User: The target is bacterial small ribosomal subunit protein uS17.

Target sequence: MSKKILKGKVVSAKMQKTVVVAVELPKKHPIYGKMVKNTRRFKARIDNPIKEGDEVVIEECRPLSKEVTWIVTENLSEGKK

Starting nanobody: EVQLVESGGGVVQPGGSLRLSCAASGFTLRRPLMYWYRQAAGIERELIAAILGRRNIRYVDSVKGRFTISRDNSENTMYLQMNSLRAEDTGLYYCARLSSGIFEFRPDIDMDSWGQGTLVTVSS

Modelled complex:
Amino acid sequence: MSKKILKGKVVSAKMQKTVVVAVELPKKHPIYGKMVKNTRRFKARIDNPIKEGDEVVIEECRPLSKEVTWIVTENLSEGKK
Amino acid sequence: EVQLVESGGGVVQPGGSLRLSCAASGFTLRRPLMYWYRQAAGIERELIAAILGRRNIRYVDSVKGRFTISRDNSENTMYLQMNSLRAEDTGLYYCARLSSGIFEFRPDIDMDSWGQGTLVTVSS
């Protein structure tokens, strides 16, 4: 089993060393088989400044606190405006 | 309008190299999940490689060490460098885009968008 790797958008960067990342998850309707999208929010530890609106890669980790079980491993918006 | 256009295919001898390009338009460069597939005649499409970012790149075993996926955000283009080509690499190569936030590497993913394909022929 590999750790889960997610791509999402930072929707809050108000906390010290932690950001809230919104991740778009596909969900298949059980009867019609139609794909729908479901957005979940995850708290992720950061080591570098990250701003609201940045797209990031987060990776599942051991709990760093009760609510923080993810770490930002890459900022996909880095080097852009 | 999301569009993906592959190019760079051609005829090459075994052991040769090609670089495929996948030019993207109509979506943000902020690194959707991008995939390469290939399809030989009469066979289902085969997943070969995927890229999310610099640290999250995957290859199937049959191409690992020979193929390299990369991305150029300034040109909005993904690349597949193919070295040490073999006859079994012959086929139509497609790039594909997935907007999901989950990085998956399995052959049965329902992709959001596909390119038209570029033909690679490896023959003596």

All structures and outcomes here are computed predictions, judged at the interface, not measurements.

Numbering each chain sequentially, what happens with the binder mutations R to H at position 30 and L to N at position 52?

Reply: Binder R30, in CDR1, rests against target K80, and L52, in CDR2, against target K7 and V57. The model finds this mutant far less likely to bind, so the starting design remains the current lead. It cannot be placed reliably, leaving its contacts unknown. Losing leucine's hydrophobic contact may be the cause, but this pair alone cannot separate the mutations.

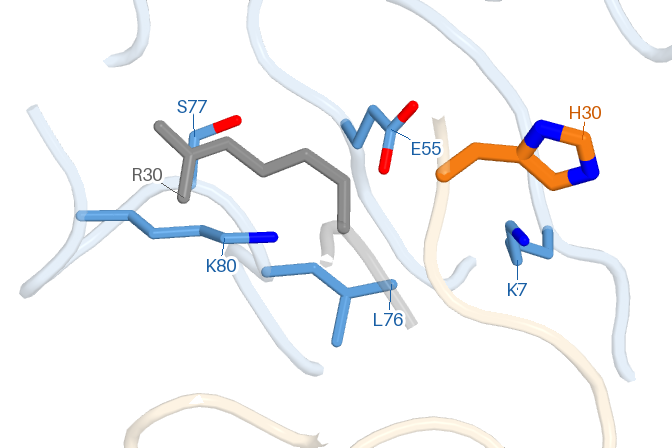
R to H at position 30 near target K7, E55 and K80, with the old side chain gray, the new one orange and target residues blue. In every panel, a dashed line is a polar contact in that particular model; the text counts only contacts that most of the models share.

User: What about G to Y at position 53 with F to Y at position 103?

Reply: G53, in CDR2, grazes target E74 and L76. F103, in CDR3, lies against target I5, and their backbones share a hydrogen bond. Predicted binding becomes far less likely, and neither mutation is kept. No dependable structure emerges, so crowding at 53 and a poorly accommodated hydroxyl at 103 are only possibilities.

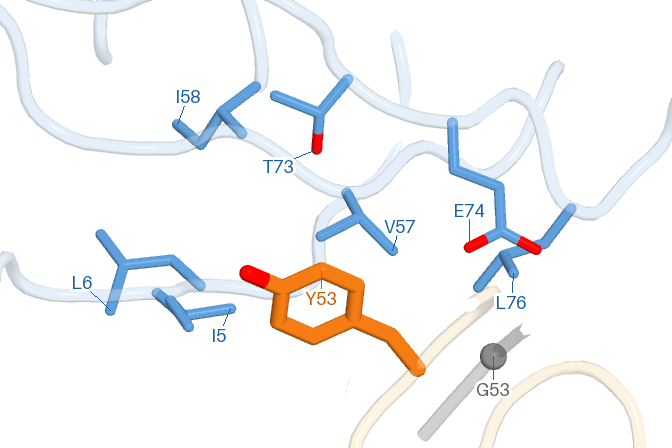
G to Y at position 53, laid onto the earlier design's pose, near target V57, E74 and L76.

User: And G to S at position 53 with F to E at position 103?

Reply: These replace the same glycine beside target E74 and L76 and the same ring on target I5. This mutant is also far less likely to bind, by the model, and is dropped. Its placement is uncertain. A charged glutamate plausibly suits the hydrophobic I5 poorly, though the serine could contribute.

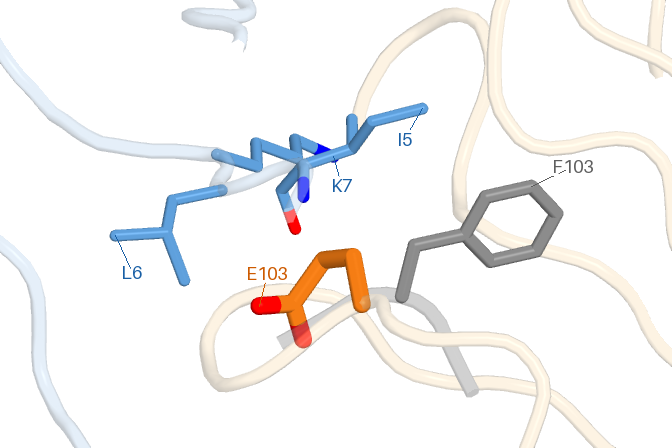
F to E at position 103, with target I5, L6 and K7.

User: What does S to D at position 99 do?

Reply: S99, in CDR3, hydrogen-bonds to target K37. The model rates the mutant more likely to bind, and it becomes the current lead. D99 only brushes K37, and binder N56 loses contact with target I5, so the contacts don't explain the gain. Longer-range attraction between aspartate and lysine might.

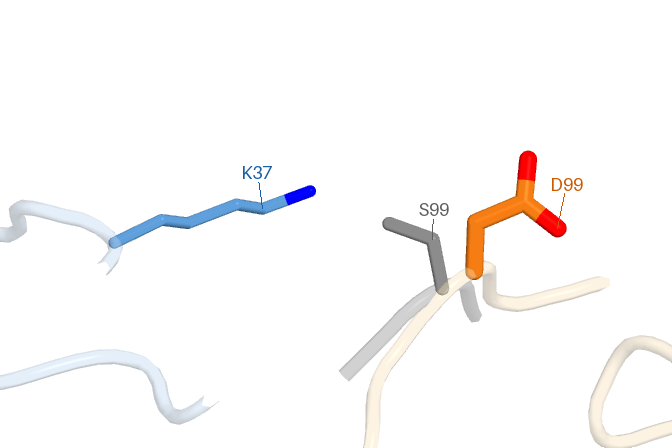
S to D at position 99, beside target K37.

User: How about R to K at position 55?

Reply: R55, in CDR2, hydrogen-bonds to the backbone of target T73 and, through its own backbone, to target E74. The predicted chance of binding is about the same, so R55 stays. Lysine loses the T73 bond but keeps the E74 bond and leans on that residue, while binder N56 regains target I5. The T73 bond therefore seems replaceable.

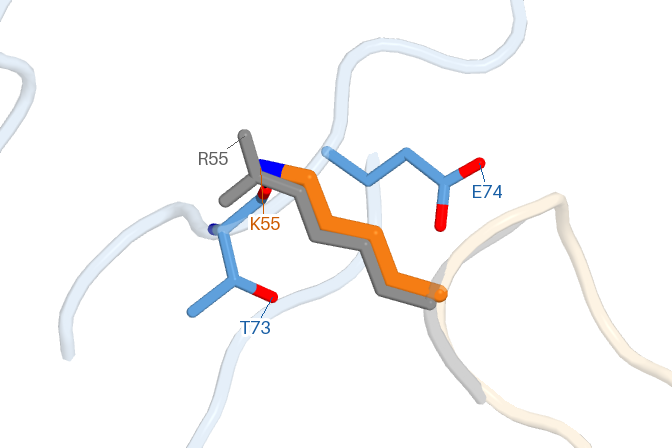
R to K at position 55, with target T73 and E74.

User: What follows from G to R at position 53?

Reply: G53 makes only glancing contact with target E74 and L76. With arginine, binding is far less likely in the model, and the current lead stands. There is no reliable complex to inspect. Despite the acidic E74 nearby, the loop may need glycine's small size or backbone freedom.

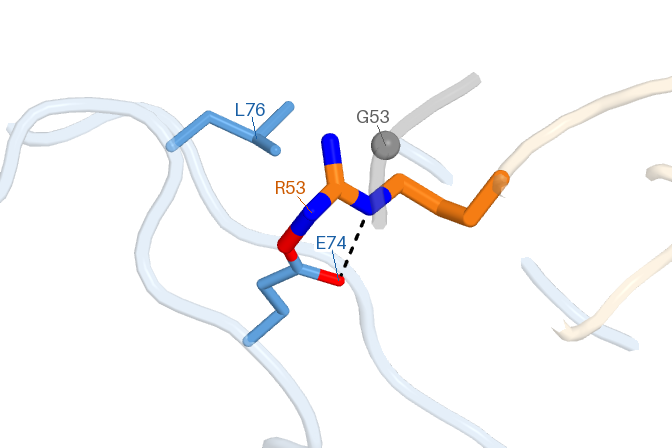
G to R at position 53, near target E74 and L76.

User: Suppose R to Y at position 58 comes with I to E at position 102?

Reply: R58, in CDR2, just reaches target I5, while I102, in CDR3, sits against target L6 and L25. The model sees little difference in the likelihood of binding, so neither is carried forward. Y58 settles onto I5, and E102 still meets both leucines. Binder R55 and N56 gain contacts with target E74, while L52 leaves target K7. The gains may offset a cost of putting charge beside leucines, but neither mutation is isolated.

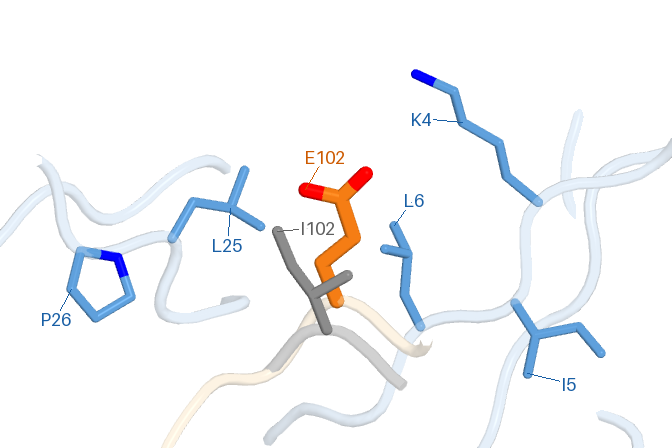
I to E at position 102, with target L6, L25 and P26.

User: What about R to H at position 30 alone?

Reply: In the current lead, R30 forms a salt bridge with target E24. The mutant is predicted to be about as likely to bind, and R30 is retained. Histidine instead touches and hydrogen-bonds to target E55, apparently an even trade. This points to the mutation at 52 as the problem in the first mutant, although the background now includes D99.

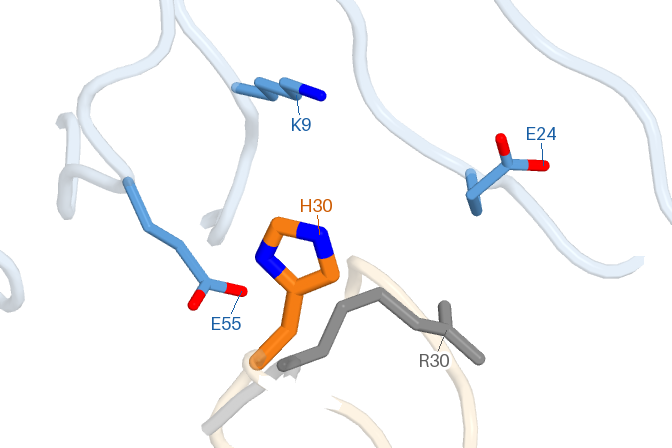
R to H at position 30, with target K9, E24 and E55.

User: And G to K at position 53?

Reply: This again replaces the glycine skimming target E74 and L76. The computed likelihood of binding falls sharply, so glycine stays. As with arginine, no trustworthy arrangement appears, which suggests that a long, positive side chain fits poorly here.

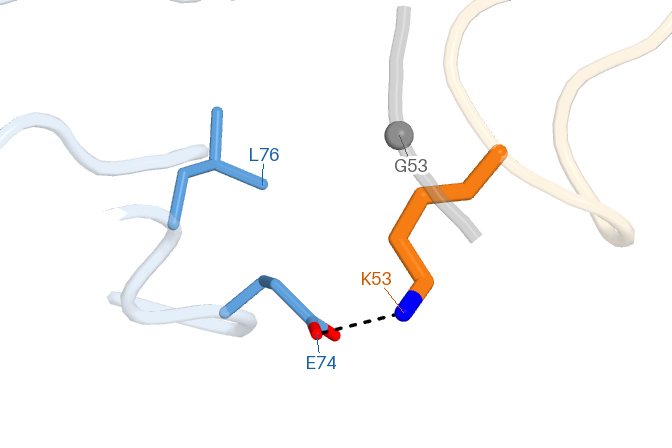
G to K at position 53, near target E74 and L76.

User: How does F to L at position 103 fare?

Reply: F103 covers target I5 and pairs with its backbone. Leucine makes the design less likely to bind, by the model, and is not adopted. It keeps the backbone bond and touches target I5, L6 and K7, but binder L52 loses target K7 and V57. Binder R31 gains a salt bridge with target E55 while approaching the like-charged K80. The aromatic ring may hold the surrounding interface in a better arrangement.

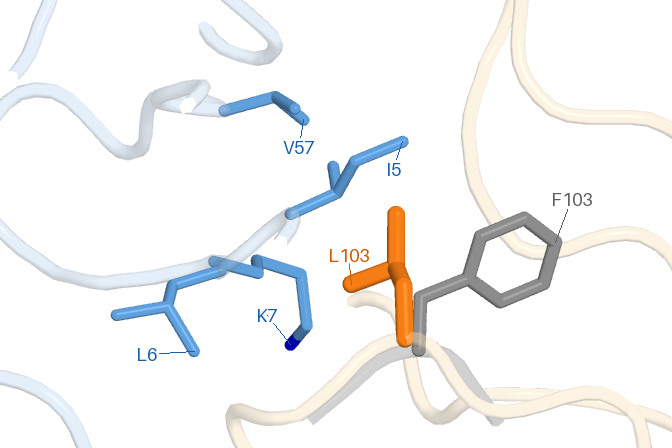
F to L at position 103, with target I5, L6, K7 and V57.

User: What happens with G to S at position 101?

Reply: G101, in CDR3, makes backbone-to-backbone hydrogen bonds with the target's strand residues K7 and E24. Binding becomes more likely in the model, making this the current lead, with D99 and S101. Serine preserves the K7 bond and reaches the E24 backbone with its hydroxyl. Binder R55 also settles against target E74, and N56 hydrogen-bonds to it. A small polar side chain seems to suit this exposed stretch of target backbone.

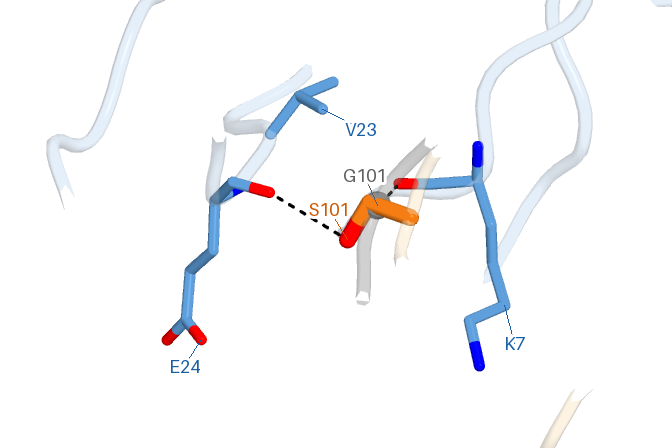
G to S at position 101, with target K7, V23 and E24.

User: On that background, what does G to Y at position 53 do alone?

Reply: G53 still has minimal contact with target E74 and L76. The mutant is predicted to be less likely to bind, so the current lead holds. Tyrosine lies against both residues and binder N56 gains target I5, but L52 loses target K7. The added contact apparently fails to repay the bulk or lost flexibility.

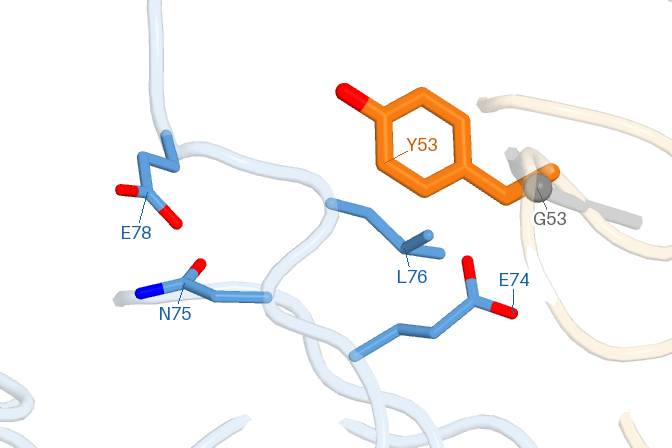
G to Y at position 53, with target E74, N75, L76 and E78.

User: What about S to Y at position 101?

Reply: S101 bonds to the backbones of target K7 and E24. The model puts the chance of binding lower, and serine stays. Tyrosine keeps the K7 bond and rests on both residues, but loses the hydrogen bond to E24. Its hydroxyl probably sits too far out to replace serine's.

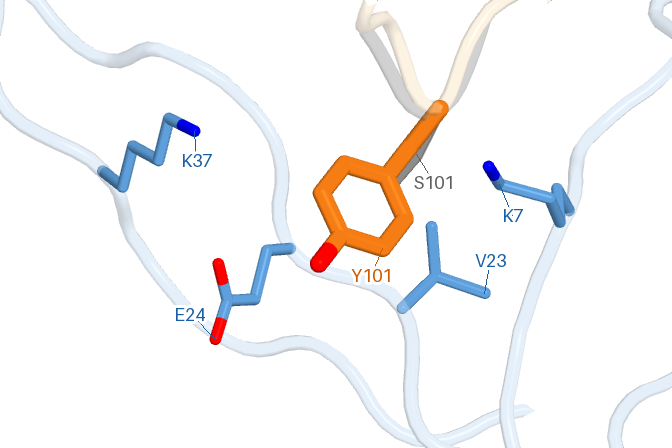
S to Y at position 101, with target K7, V23, E24 and K37.

User: And R to S at position 54?

Reply: R54, in CDR2, uses its backbone to hydrogen-bond to target E74. Predicted binding is essentially unchanged, so the mutation is not kept. Serine preserves that bond and adds a side-chain bond to E74. The backbone contact may be what counts here.

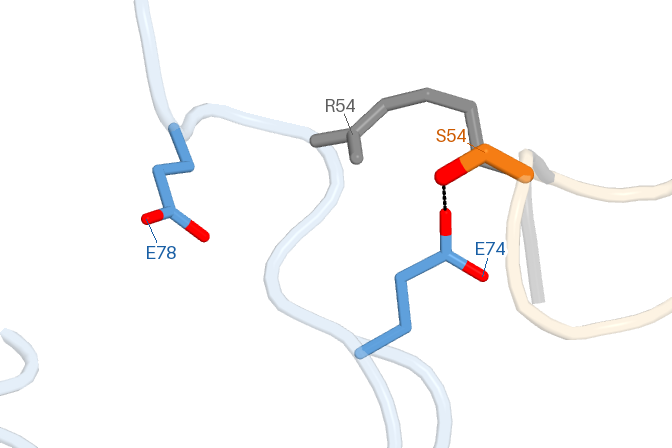
R to S at position 54, with target E74 and E78.

User: What comes of P to H at position 32 with S to T at position 101?

Reply: P32, in CDR1, lightly touches target K7, and S101 bonds to the target backbone at K7 and E24. This mutant is more likely to bind, by the model, and becomes the current lead. H32 remains at the fringe of K7. T101 keeps both bonds and also nestles against target V23 and E24. Among other shifts, binder R30 replaces R31 in bonding to the target L76 backbone, and L52 leaves target K7. Threonine's extra methyl plausibly fills a small space, but neither mutation can be credited separately.

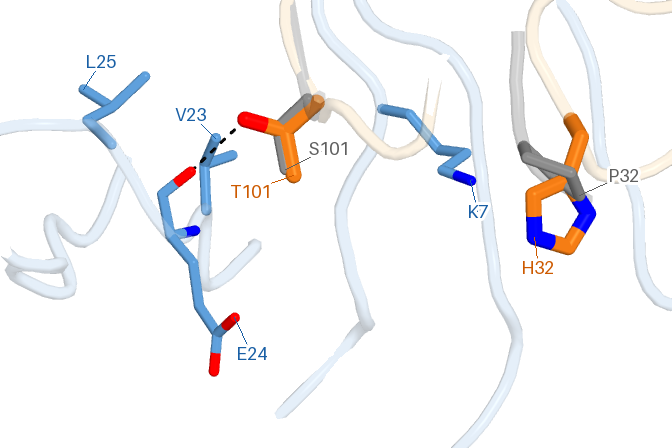
S to T at position 101 and P to H at position 32, with target K7, V23, E24 and L25.

User: How about R to Y at position 55?

Reply: R55 hydrogen-bonds to the target T73 backbone and to E74. The modelled likelihood of binding hardly moves, so arginine stays. Tyrosine gives up both bonds and lies against E74, which may compensate. As with lysine, the position looks tolerant.

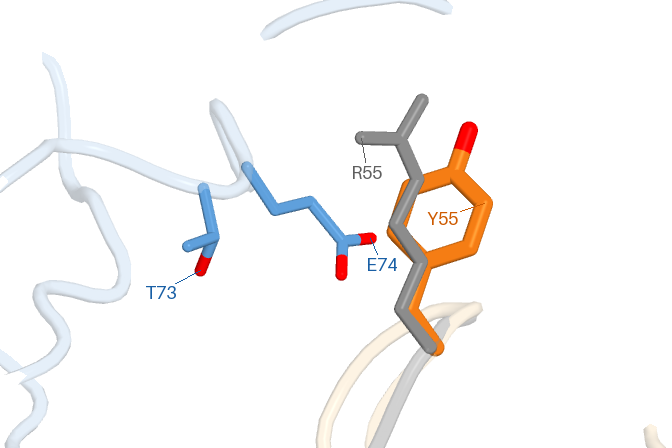
R to Y at position 55, with target T73 and E74.

User: Which design is best overall, and what does this target want?

Reply: The current lead, which differs from the start by H32, D99 and T101, is predicted to be far more likely to bind than the starting nanobody, and its interface is modelled with confidence.

Final sequence: EVQLVESGGGVVQPGGSLRLSCAASGFTLRRHLMYWYRQAAGIERELIAAILGRRNIRYVDSVKGRFTISRDNSENTMYLQMNSLRAEDTGLYYCARLDSTIFEFRPDIDMDSWGQGTLVTVSS

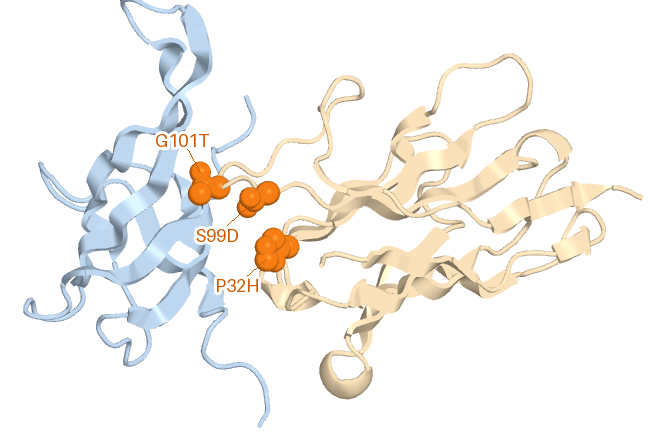
The whole final complex, with the target pale blue, the binder pale orange and side chains that differ from the start as orange spheres.

The predictions favor a CDR3 that pairs its backbone with the target's strand, binder 101 with target K7 and binder 103 with target I5. Position 101 does best with a small hydroxyl-bearing residue that reaches the target E24 backbone, and 103 prefers phenylalanine to leucine. Between them, I102 covers target L6, L25 and P26, although glutamate is tolerated alongside Y58. Aspartate is favored over serine at 99, near target K37.

In CDR2, the predictions favor glycine at 53 and probably a hydrophobic leucine at 52, against target V57. Binder 54 and 55, which meet the target around E74, accept the substitutions tried, as does position 30 in CDR1. Its neighbor R31 forms a salt bridge with target E55, but its importance is untested. The changes to avoid, by the model, are large side chains at 53, tyrosine at 101, replacing F103 and, less certainly, making 52 polar.